Designing a nanobody against a CheW-like protein

A tyrosine in a loop near the C-terminus marks this site on the target, a CheW-like domain-containing protein from Desulfobacterales. The site also includes a strand carrying an aspartate, a hydrophobic stretch of helix and a loop with two prolines.

Target sequence: MKLFVFKSKDEFIGIESDYVHRIIDDSKVTQVPLTPEPYTGLLYHRGELFDVINMQLLLGYQADGSAEPNRIIILKWLDKKLAVIPDEITGMIWIDDEAESKNEYYHENHKIRLIRPDYIWKKLSELSYGPHKI

Starting nanobody: QVQLVESGGGLVQAGGSLRLSCTASGRTFSLKYMAWFRQAPGKEREFLATVRWDDGSTYYMDSVKGRFTISRDKGKNTVYLQMDSLKPEDTAVYYCTAGDTVLISDWYWGQGTQVTVSS

Structure prediction before any mutation:
């Protein structure tokens, strides 16, 4: 299994490479006021509009004032226009397919947590601008 | 399964006013948010204002706050954008959008209506 790996806080996060469309640098994200964490804003890229998500915040970490993100990972999943901001990109790795536990793999003495785009989308689709739910 | 049709665009002199309308049809029962965006020639789409469908709460970008007013008529499945004190830089295609989550890229979009403000 081929994973794209990046760091969020002290965790290594893997996304299956088939769900990664592009990594872009120095992109401008338009903030949308009063949106809940982990929503960061909108990205316009090559004629398309993406929802941009901070992975550290999605995972429940607090903002810590780390270096400003200069890279955005654009995902490829269904017709959803999602992009994520990592803390630091590690690279591509091959995994031998044997999970140590549910969604956890080891590579060179590092634990890698597998996250799929449907998990990201589900967490975000449960958010709203206000206290009411459907 | 939701279709949005904008109307009310046109040519207006600077300092003038226009009222845009957007009517939703189809499976509108699940909609929670409606919003307006615009796109000026050679620029990216710009979020302007949104209204929450159930309680009418509104949010505005600073660039239009005080000049533009978003409102809704639930009985007609229609959202409005009242645009006052128009400036030449307001010239753009105006888009109505609607959705049921905060994921704006997953919302429904209308075809757009042209607004041209002459000096």
């Amino acid at each position: 299994m081929k994973l794209f790996v990046f760091k969020s806080k002290d965790e290594f996060i893997g996304i299956e490479s088939d769900y990664v469309h592009r990594i872009i640098d120095d992109s401008k994200v338009t903030q949308v006021p009063l949106t809940p964490e982990p929503y960061t804003g909108l990205l316009y890229h090559r004629g398309e509009l993406f929802d941009v998500i901070n992975m550290q915040l999605l995972l429940g970490y607090q903002a810590d004032g780390s270096a400003e993100p200069n890279r955005i990972i654009i995902l490829k999943w269904l017709d959803k226009k999602l992009a994520v901001i990592p803390d630091e990109i590690t690279g591509m790795i091959w995994i031998d397919d044997e999970a140590e536990s549910k969604n956890e793999y080891y590579h060179e003495n590092h634990k890698i947590r597998l996250i799929r785009p449907d998990y990201i989308w589900k967490k975000l689709s449960e958010l709203s601008y206000g206290p009411h739910k459907i | 399964q939701v279709q949005l049709v904008e109307s009310g665009g046109g040519l207006v002199q600077a300092g003038g006013s226009l009222r845009l309308s957007c009517t939703a049809s189809g499976r509108t029962f699940s909609l929670k948010y409606m919003a307006w965006f615009r796109q000026a020639p050679g620029k990216e789409r710009e979020f302007l204002a949104t209204v929450r469908w159930d309680d009418g709460s509104t949010y505005y970008m600073d660039s239009v706050k005080g000049r533009f007013t978003i409102s809704r008529d639930k009985g007609k499945n229609t959202v409005y954008l009242q645009m006052d004190s128009l400036k030449p830089e307001d010239t753009a295609v105006y888009y109505c959008t609607a959705g049921d989550t905060v994921l704006i890229s997953d919302w429904y979009w209308g075809q757009g209506t042209q607004v041209t403000v002459s000096s």

All structures and binding outcomes here are computed, and none has been measured. Numbering runs sequentially along each chain, without an antibody scheme.

At the start, the binder's CDR3 makes the central contacts, with I104 and S105 both hydrogen bonding through their backbones to target D51. Binder Y33, in CDR1, meets the target tyrosine, Y129. Each round mutates the template, meaning the best binder so far, and mutations carry forward only when the variant replaces it.

Round 1 makes D100→P in CDR3, where the aspartate has no steady contact with the target. Predicted affinity is essentially unchanged, so the template stays. Proline finds no partner either, which may explain the tolerance, although binder Y59 now reaches target Y129 and G130.

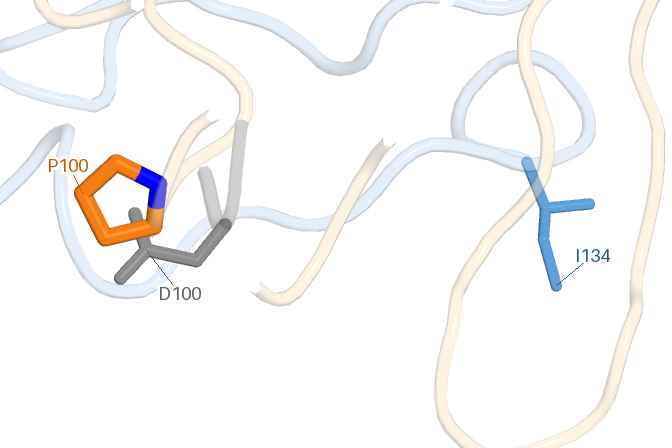
D100→P near target I134, with the old side chain in gray, the new one in orange and the target in blue. Each close-up shows one of several predicted models, with close polar atoms joined by dashes; the text goes by what most predictions agree on, which may be fewer bonds.

Round 2 combines S57→D in CDR2 with I104→Y in CDR3. The serine has no lasting partner, while the isoleucine rests against target V32 and bonds through its backbone to D51. The pair scores above the template and replaces it. Y104 keeps both interactions, adds contact with target L42 and Y129, and hydrogen bonds to Y129. Binder D57 only grazes target K133, and binder Y33 loses its bond to the Y129 backbone. The new tyrosine probably matters more, since its ring can span the hydrophobic surface while offering a polar tip, but this round cannot separate the two mutations.

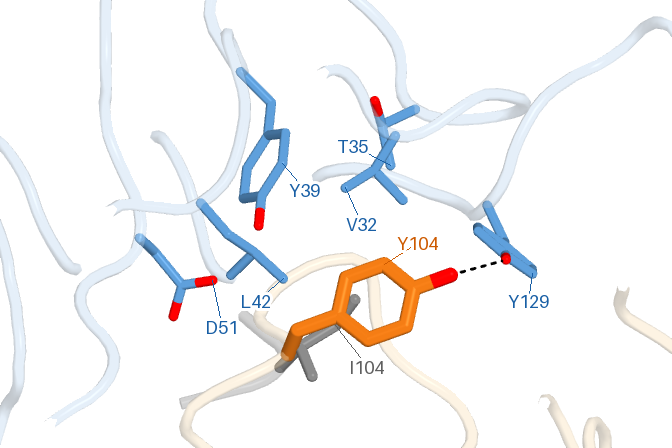
I104→Y among target V32, L42, D51 and Y129.

Round 3 tries W53→V at a CDR2 position with no steady target contact. The variant underperforms in silico. Valine makes no contact either, while binder R45 leaves target L49 and binder Y33 regains its backbone bond to target Y129. The tryptophan may help shape CDR2, though the contacts give no direct explanation.

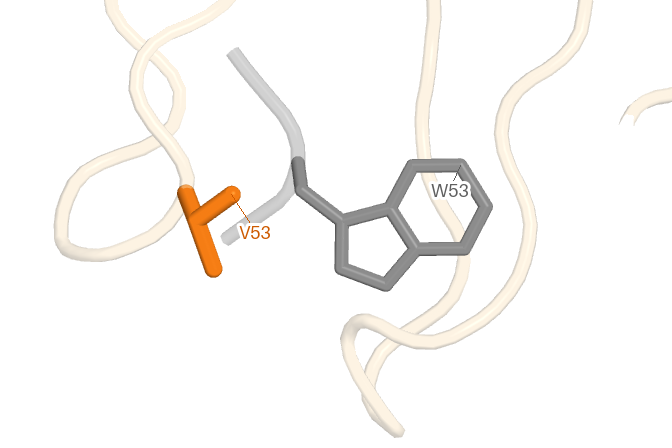
W53→V, with no target residue close enough to draw.

Round 4 pairs D54→R with L103→A. Binder D54 has no regular partner, whereas L103 nestles among target Y39, D51, W121 and L124. Predicted affinity falls. Arginine picks up nothing, and alanine retains only W121. A methyl group is probably too short to fill the space beside the helix, although the charge reversal at 54 could also contribute.

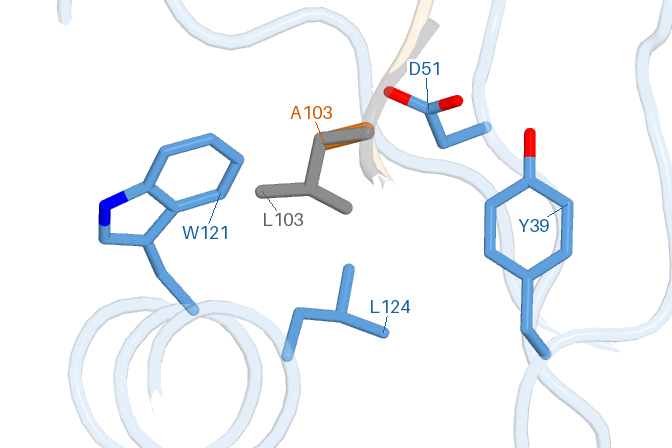
L103→A beside target Y39, D51, W121 and L124.

Round 5 makes Y104→I and W107→A. Both CDR3 aromatics lie against target Y129, and Y104 also engages V32, L42 and D51. This variant scores far below the template. It cannot be placed reliably on the target, so there are no new contacts to read. Removing two rings around Y129 is a plausible cause, with the share of each unknown.

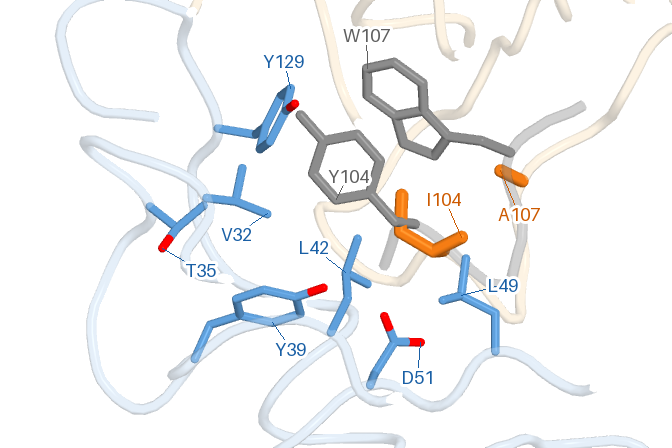
Y104→I and W107→A with target V32, L42, D51 and Y129.

Round 6 combines L103→I and D106→T. The leucine sits against target Y39, D51, W121 and L124, and the aspartate brushes target D51 and K80. By the score, the result is far inferior, and no dependable binding arrangement emerges. Branching next to the backbone at 103 may distort the loop, or losing the negative charge near K80 may hurt.

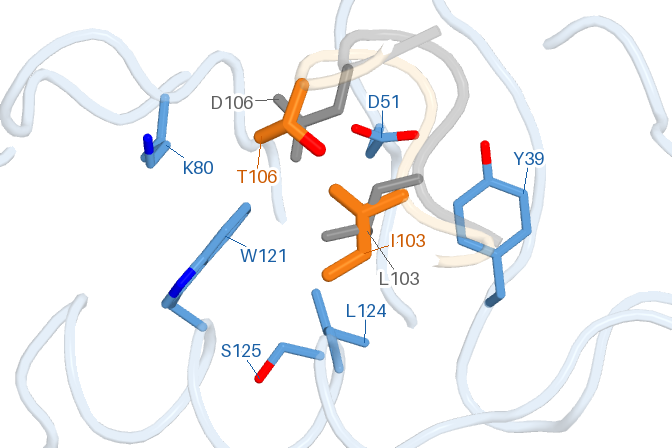
L103→I and D106→T near target D51, K80, W121 and L124.

Round 7 introduces V51→E in the binder's CDR2, where the valine makes no sustained target contact. It scores below the template. Glutamate has no partner either, but binder F37 and Q39 lose their contacts with target V32 and Y44, respectively. This position usually faces into a nanobody's core, so a charge may disturb the fold that presents the interface.

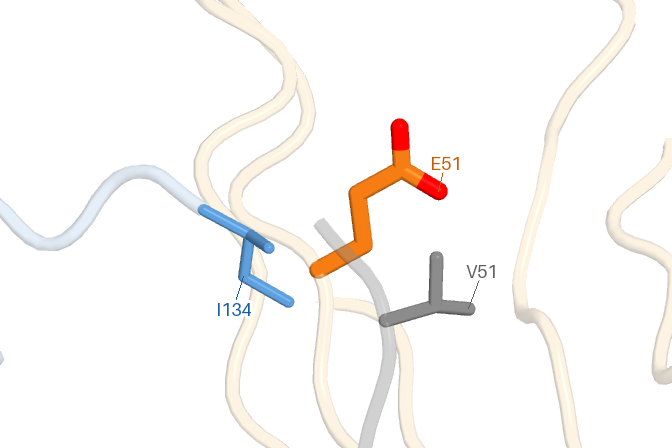
V51→E with target I134.

Round 8 tests Y59→F in CDR2, where the tyrosine leans on target P33 and L34. Predicted affinity falls sharply, and the complex becomes too uncertain to interpret. Only a hydroxyl has gone, and it had no modelled hydrogen bond to the target, so the contacts leave this result unexplained.

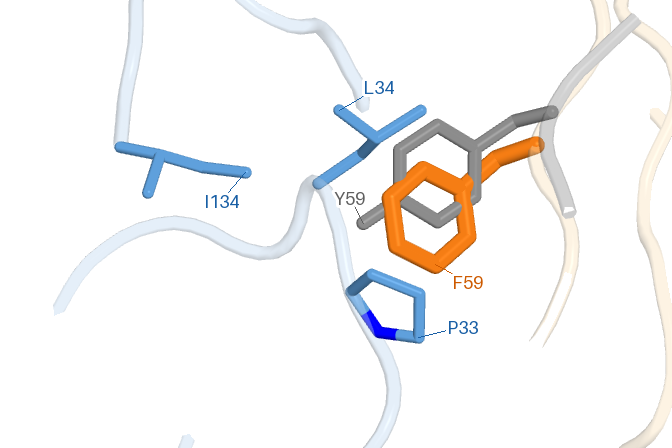
Y59→F beside target P33, L34 and I134.

Round 9 makes Y33→V and D57→S, changing a ring that touches target Y129 and an aspartate that skims target K133. The pair is inferior by the score. Valine still reaches Y129, and serine has no steady contact. Binder R52 gains a hydrogen bond to the Y129 backbone, but framework contacts with target K28, V32 and Y44 disappear. A shift in how the binder sits may be responsible, and either mutation could cause it.

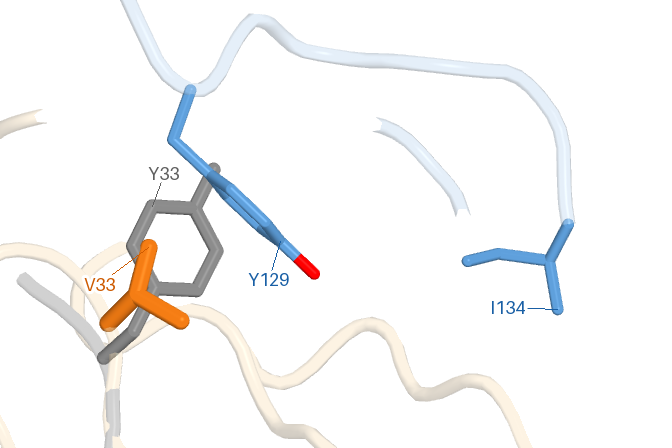
Y33→V near target Y129 and I134.

Round 10 couples V51→A, at a position without target contacts, with Y104→G, at the tyrosine linking target V32, L42, D51 and Y129. The variant underperforms by a wide margin in silico, with no trustworthy placement. Glycine removes the ring and loosens the backbone, which seems the likelier problem, though alanine may add to it.

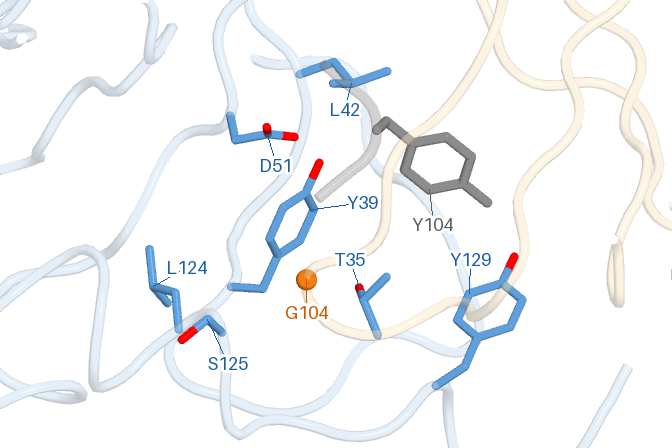
Y104→G laid onto the template's pose, with target Y39, L42, D51 and Y129.

Round 11 changes that same tyrosine alone, with Y104→S. Predicted affinity falls steeply, and the binding geometry is again unresolved. This isolates the importance of position 104. Serine has a hydroxyl too, but presumably lacks the reach and surface to bridge target V32, L42 and Y129.

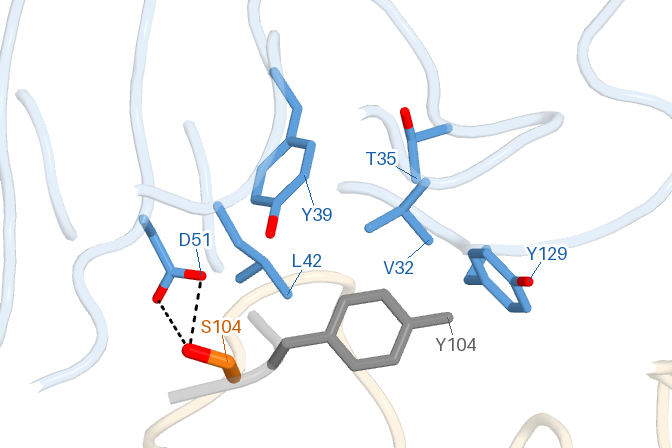
Y104→S among target V32, L42, D51 and Y129.

Round 12 brings together V51→L and Y59→T. The valine has no target partner, and the tyrosine covers target P33 and L34. The combination outperforms the template in silico and takes its place. L51 still makes no steady contact, and T59 keeps only P33, so added contact does not explain the gain. Leucine might fill the binder's interior better, or threonine might suit the local strand, but neither is tested alone.

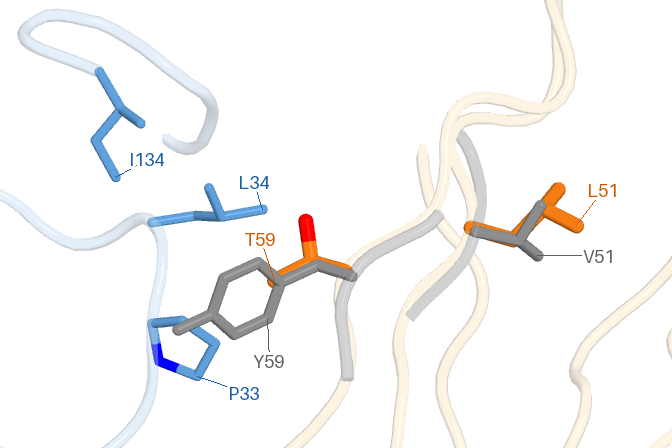
Y59→T and V51→L with target P33, L34 and I134.

Round 13 makes S105→T in CDR3. The serine touches target K81 and hydrogen bonds to D51 through both backbone and side chain. Predicted affinity rises, and this becomes the template. Threonine preserves those bonds and fits against target L49, F50, D51 and K81. Nearby, binder V102 trades target Y39 for P36, L124 and S128. The extra methyl probably fills space along the strand while leaving the hydroxyl available to D51.

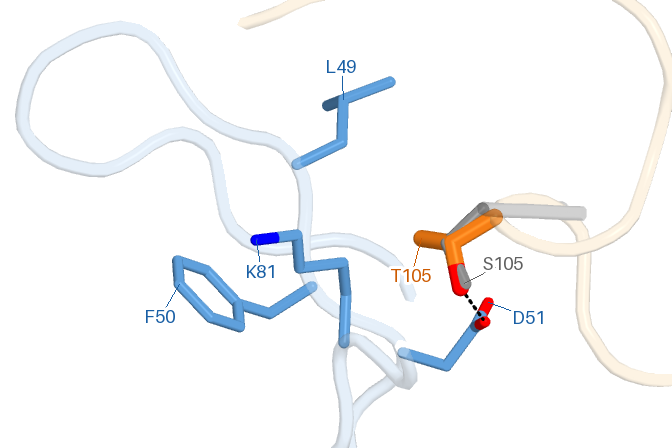
S105→T against target L49, F50, D51 and K81.

Round 14 tries T59→S, at the threonine resting on target P33. It scores far below the template. Serine has no steady contact, and although binder Y33 and T50 now meet target L34, binder E44 loses a hydrogen bond to the backbone of target Y44. In this template, the threonine's methyl seems to help seat the binder against P33.

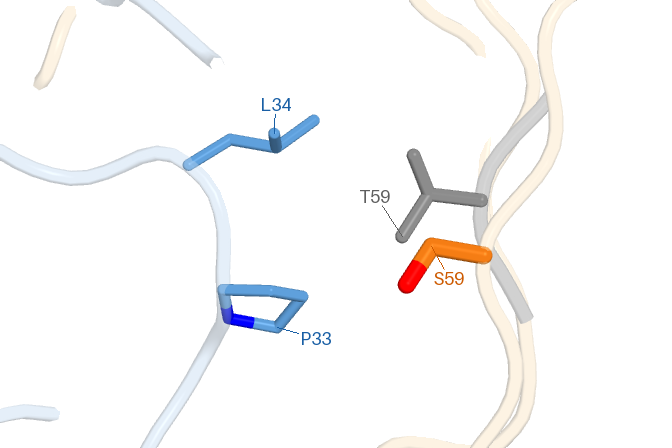
T59→S beside target P33 and L34.

Round 15 introduces L103→P, where the leucine now contacts target D51 and L124. The variant is markedly inferior by the score. Proline touches target W121 and L124 but loses D51, and the neighboring binder V102 loses L124. Its ring restricts the backbone and lacks leucine's reach, so it probably fits this stretch of CDR3 poorly.

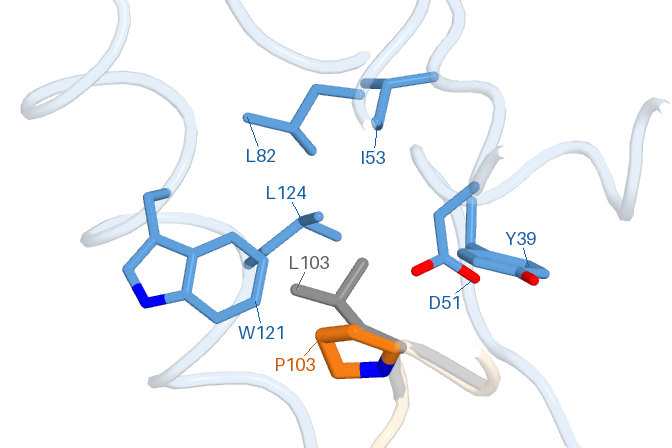
L103→P among target Y39, D51, W121 and L124.

Round 16 tests T50→F in CDR2, where the threonine makes only glancing contact with target L34 and Y129. Predicted affinity falls a long way. The phenylalanine does reach Y129, and binder R52 gains target P131, but the framework loses contacts with target K28 and V32 and its bond to Y44. The bulky ring may tilt the binder, gaining contact on one side at the other's expense.

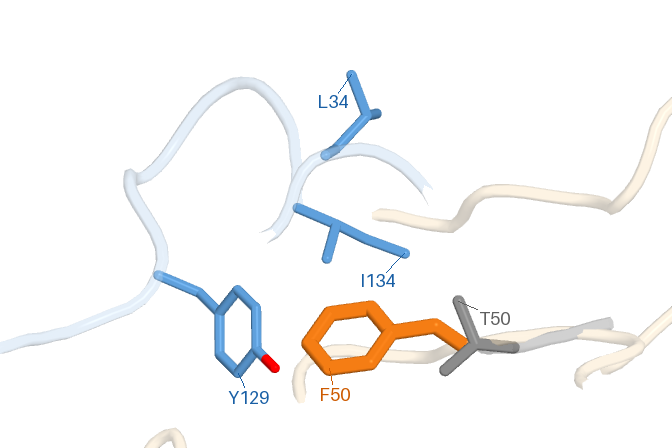
T50→F near target L34, Y129 and I134.

Round 17 pairs L103→M with Y104→N. The leucine meets target D51 and L124, and the tyrosine engages target V32, L42, D51 and Y129. The pair underperforms heavily in silico and yields no reliable complex. Asparagine probably cannot cover the ring's surface, in line with the serine result, while methionine's own effect is unknown.

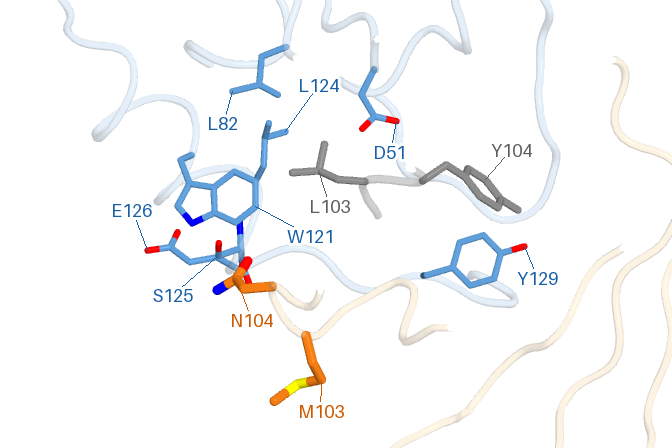
Y104→N and L103→M laid onto the template's pose, with target D51, W121, L124 and Y129.

Round 18 makes T59→L and D100→Q. The threonine lies against target P33, and the aspartate now just brushes target Y129. This variant scores far below the template, and its position on the target is uncertain. Given the earlier tolerance at 100 and sensitivity at 59, leucine is the likelier cause, but that remains an inference.

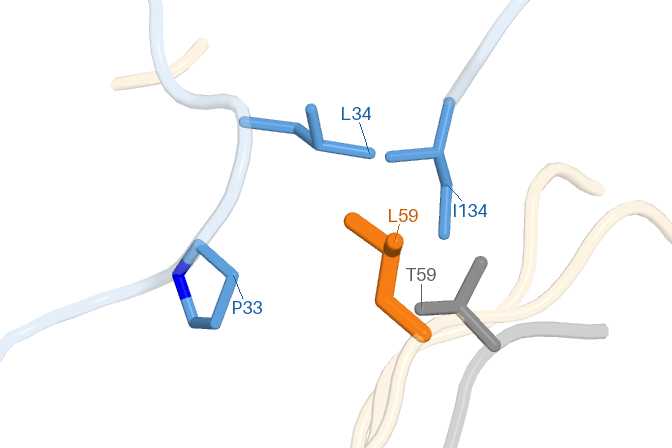
T59→L beside target P33, L34 and I134.

The best design overall is the template from round 13, carrying V51→L, S57→D, Y59→T, I104→Y and S105→T. It scores far above the starting nanobody, and its interface is predicted with confidence.

Final sequence: QVQLVESGGGLVQAGGSLRLSCTASGRTFSLKYMAWFRQAPGKEREFLATLRWDDGDTTYMDSVKGRFTISRDKGKNTVYLQMDSLKPEDTAVYYCTAGDTVLYTDWYWGQGTQVTVSS

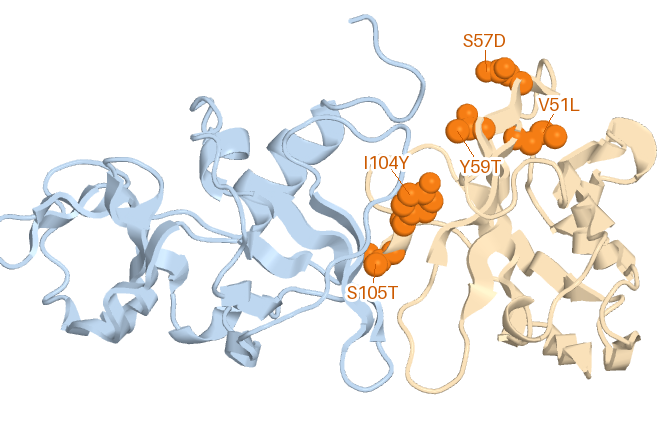
The final complex, with the target in pale blue, the binder in pale orange and the side chains that differ from the start as orange spheres.

For this target, the predictions favor a CDR3 that hydrogen bonds to target D51 while covering the hydrophobic surface around it. That means tyrosine at binder position 104 to bridge target V32, L42 and Y129, threonine at 105 to combine a hydroxyl with a snug fit on the strand, and leucine at 103 to reach the helix. Binder Y33, V102 and W107 surround target Y129, and binder D106 forms a salt bridge with target K80.

Outside CDR3, the predictions favor threonine at binder position 59 against target P33, together with hydrophobic leucine at 51, and keeping W53 despite its lack of direct contact. They also favor keeping binder F37, Q39 and E44 seated against target V32, Y44 and K28, respectively. The changes they argue against are smaller side chains at binder position 104, shortening or reshaping 103, a negative charge at 51, a bulky ring at 50, and even seemingly conservative trimming at 59.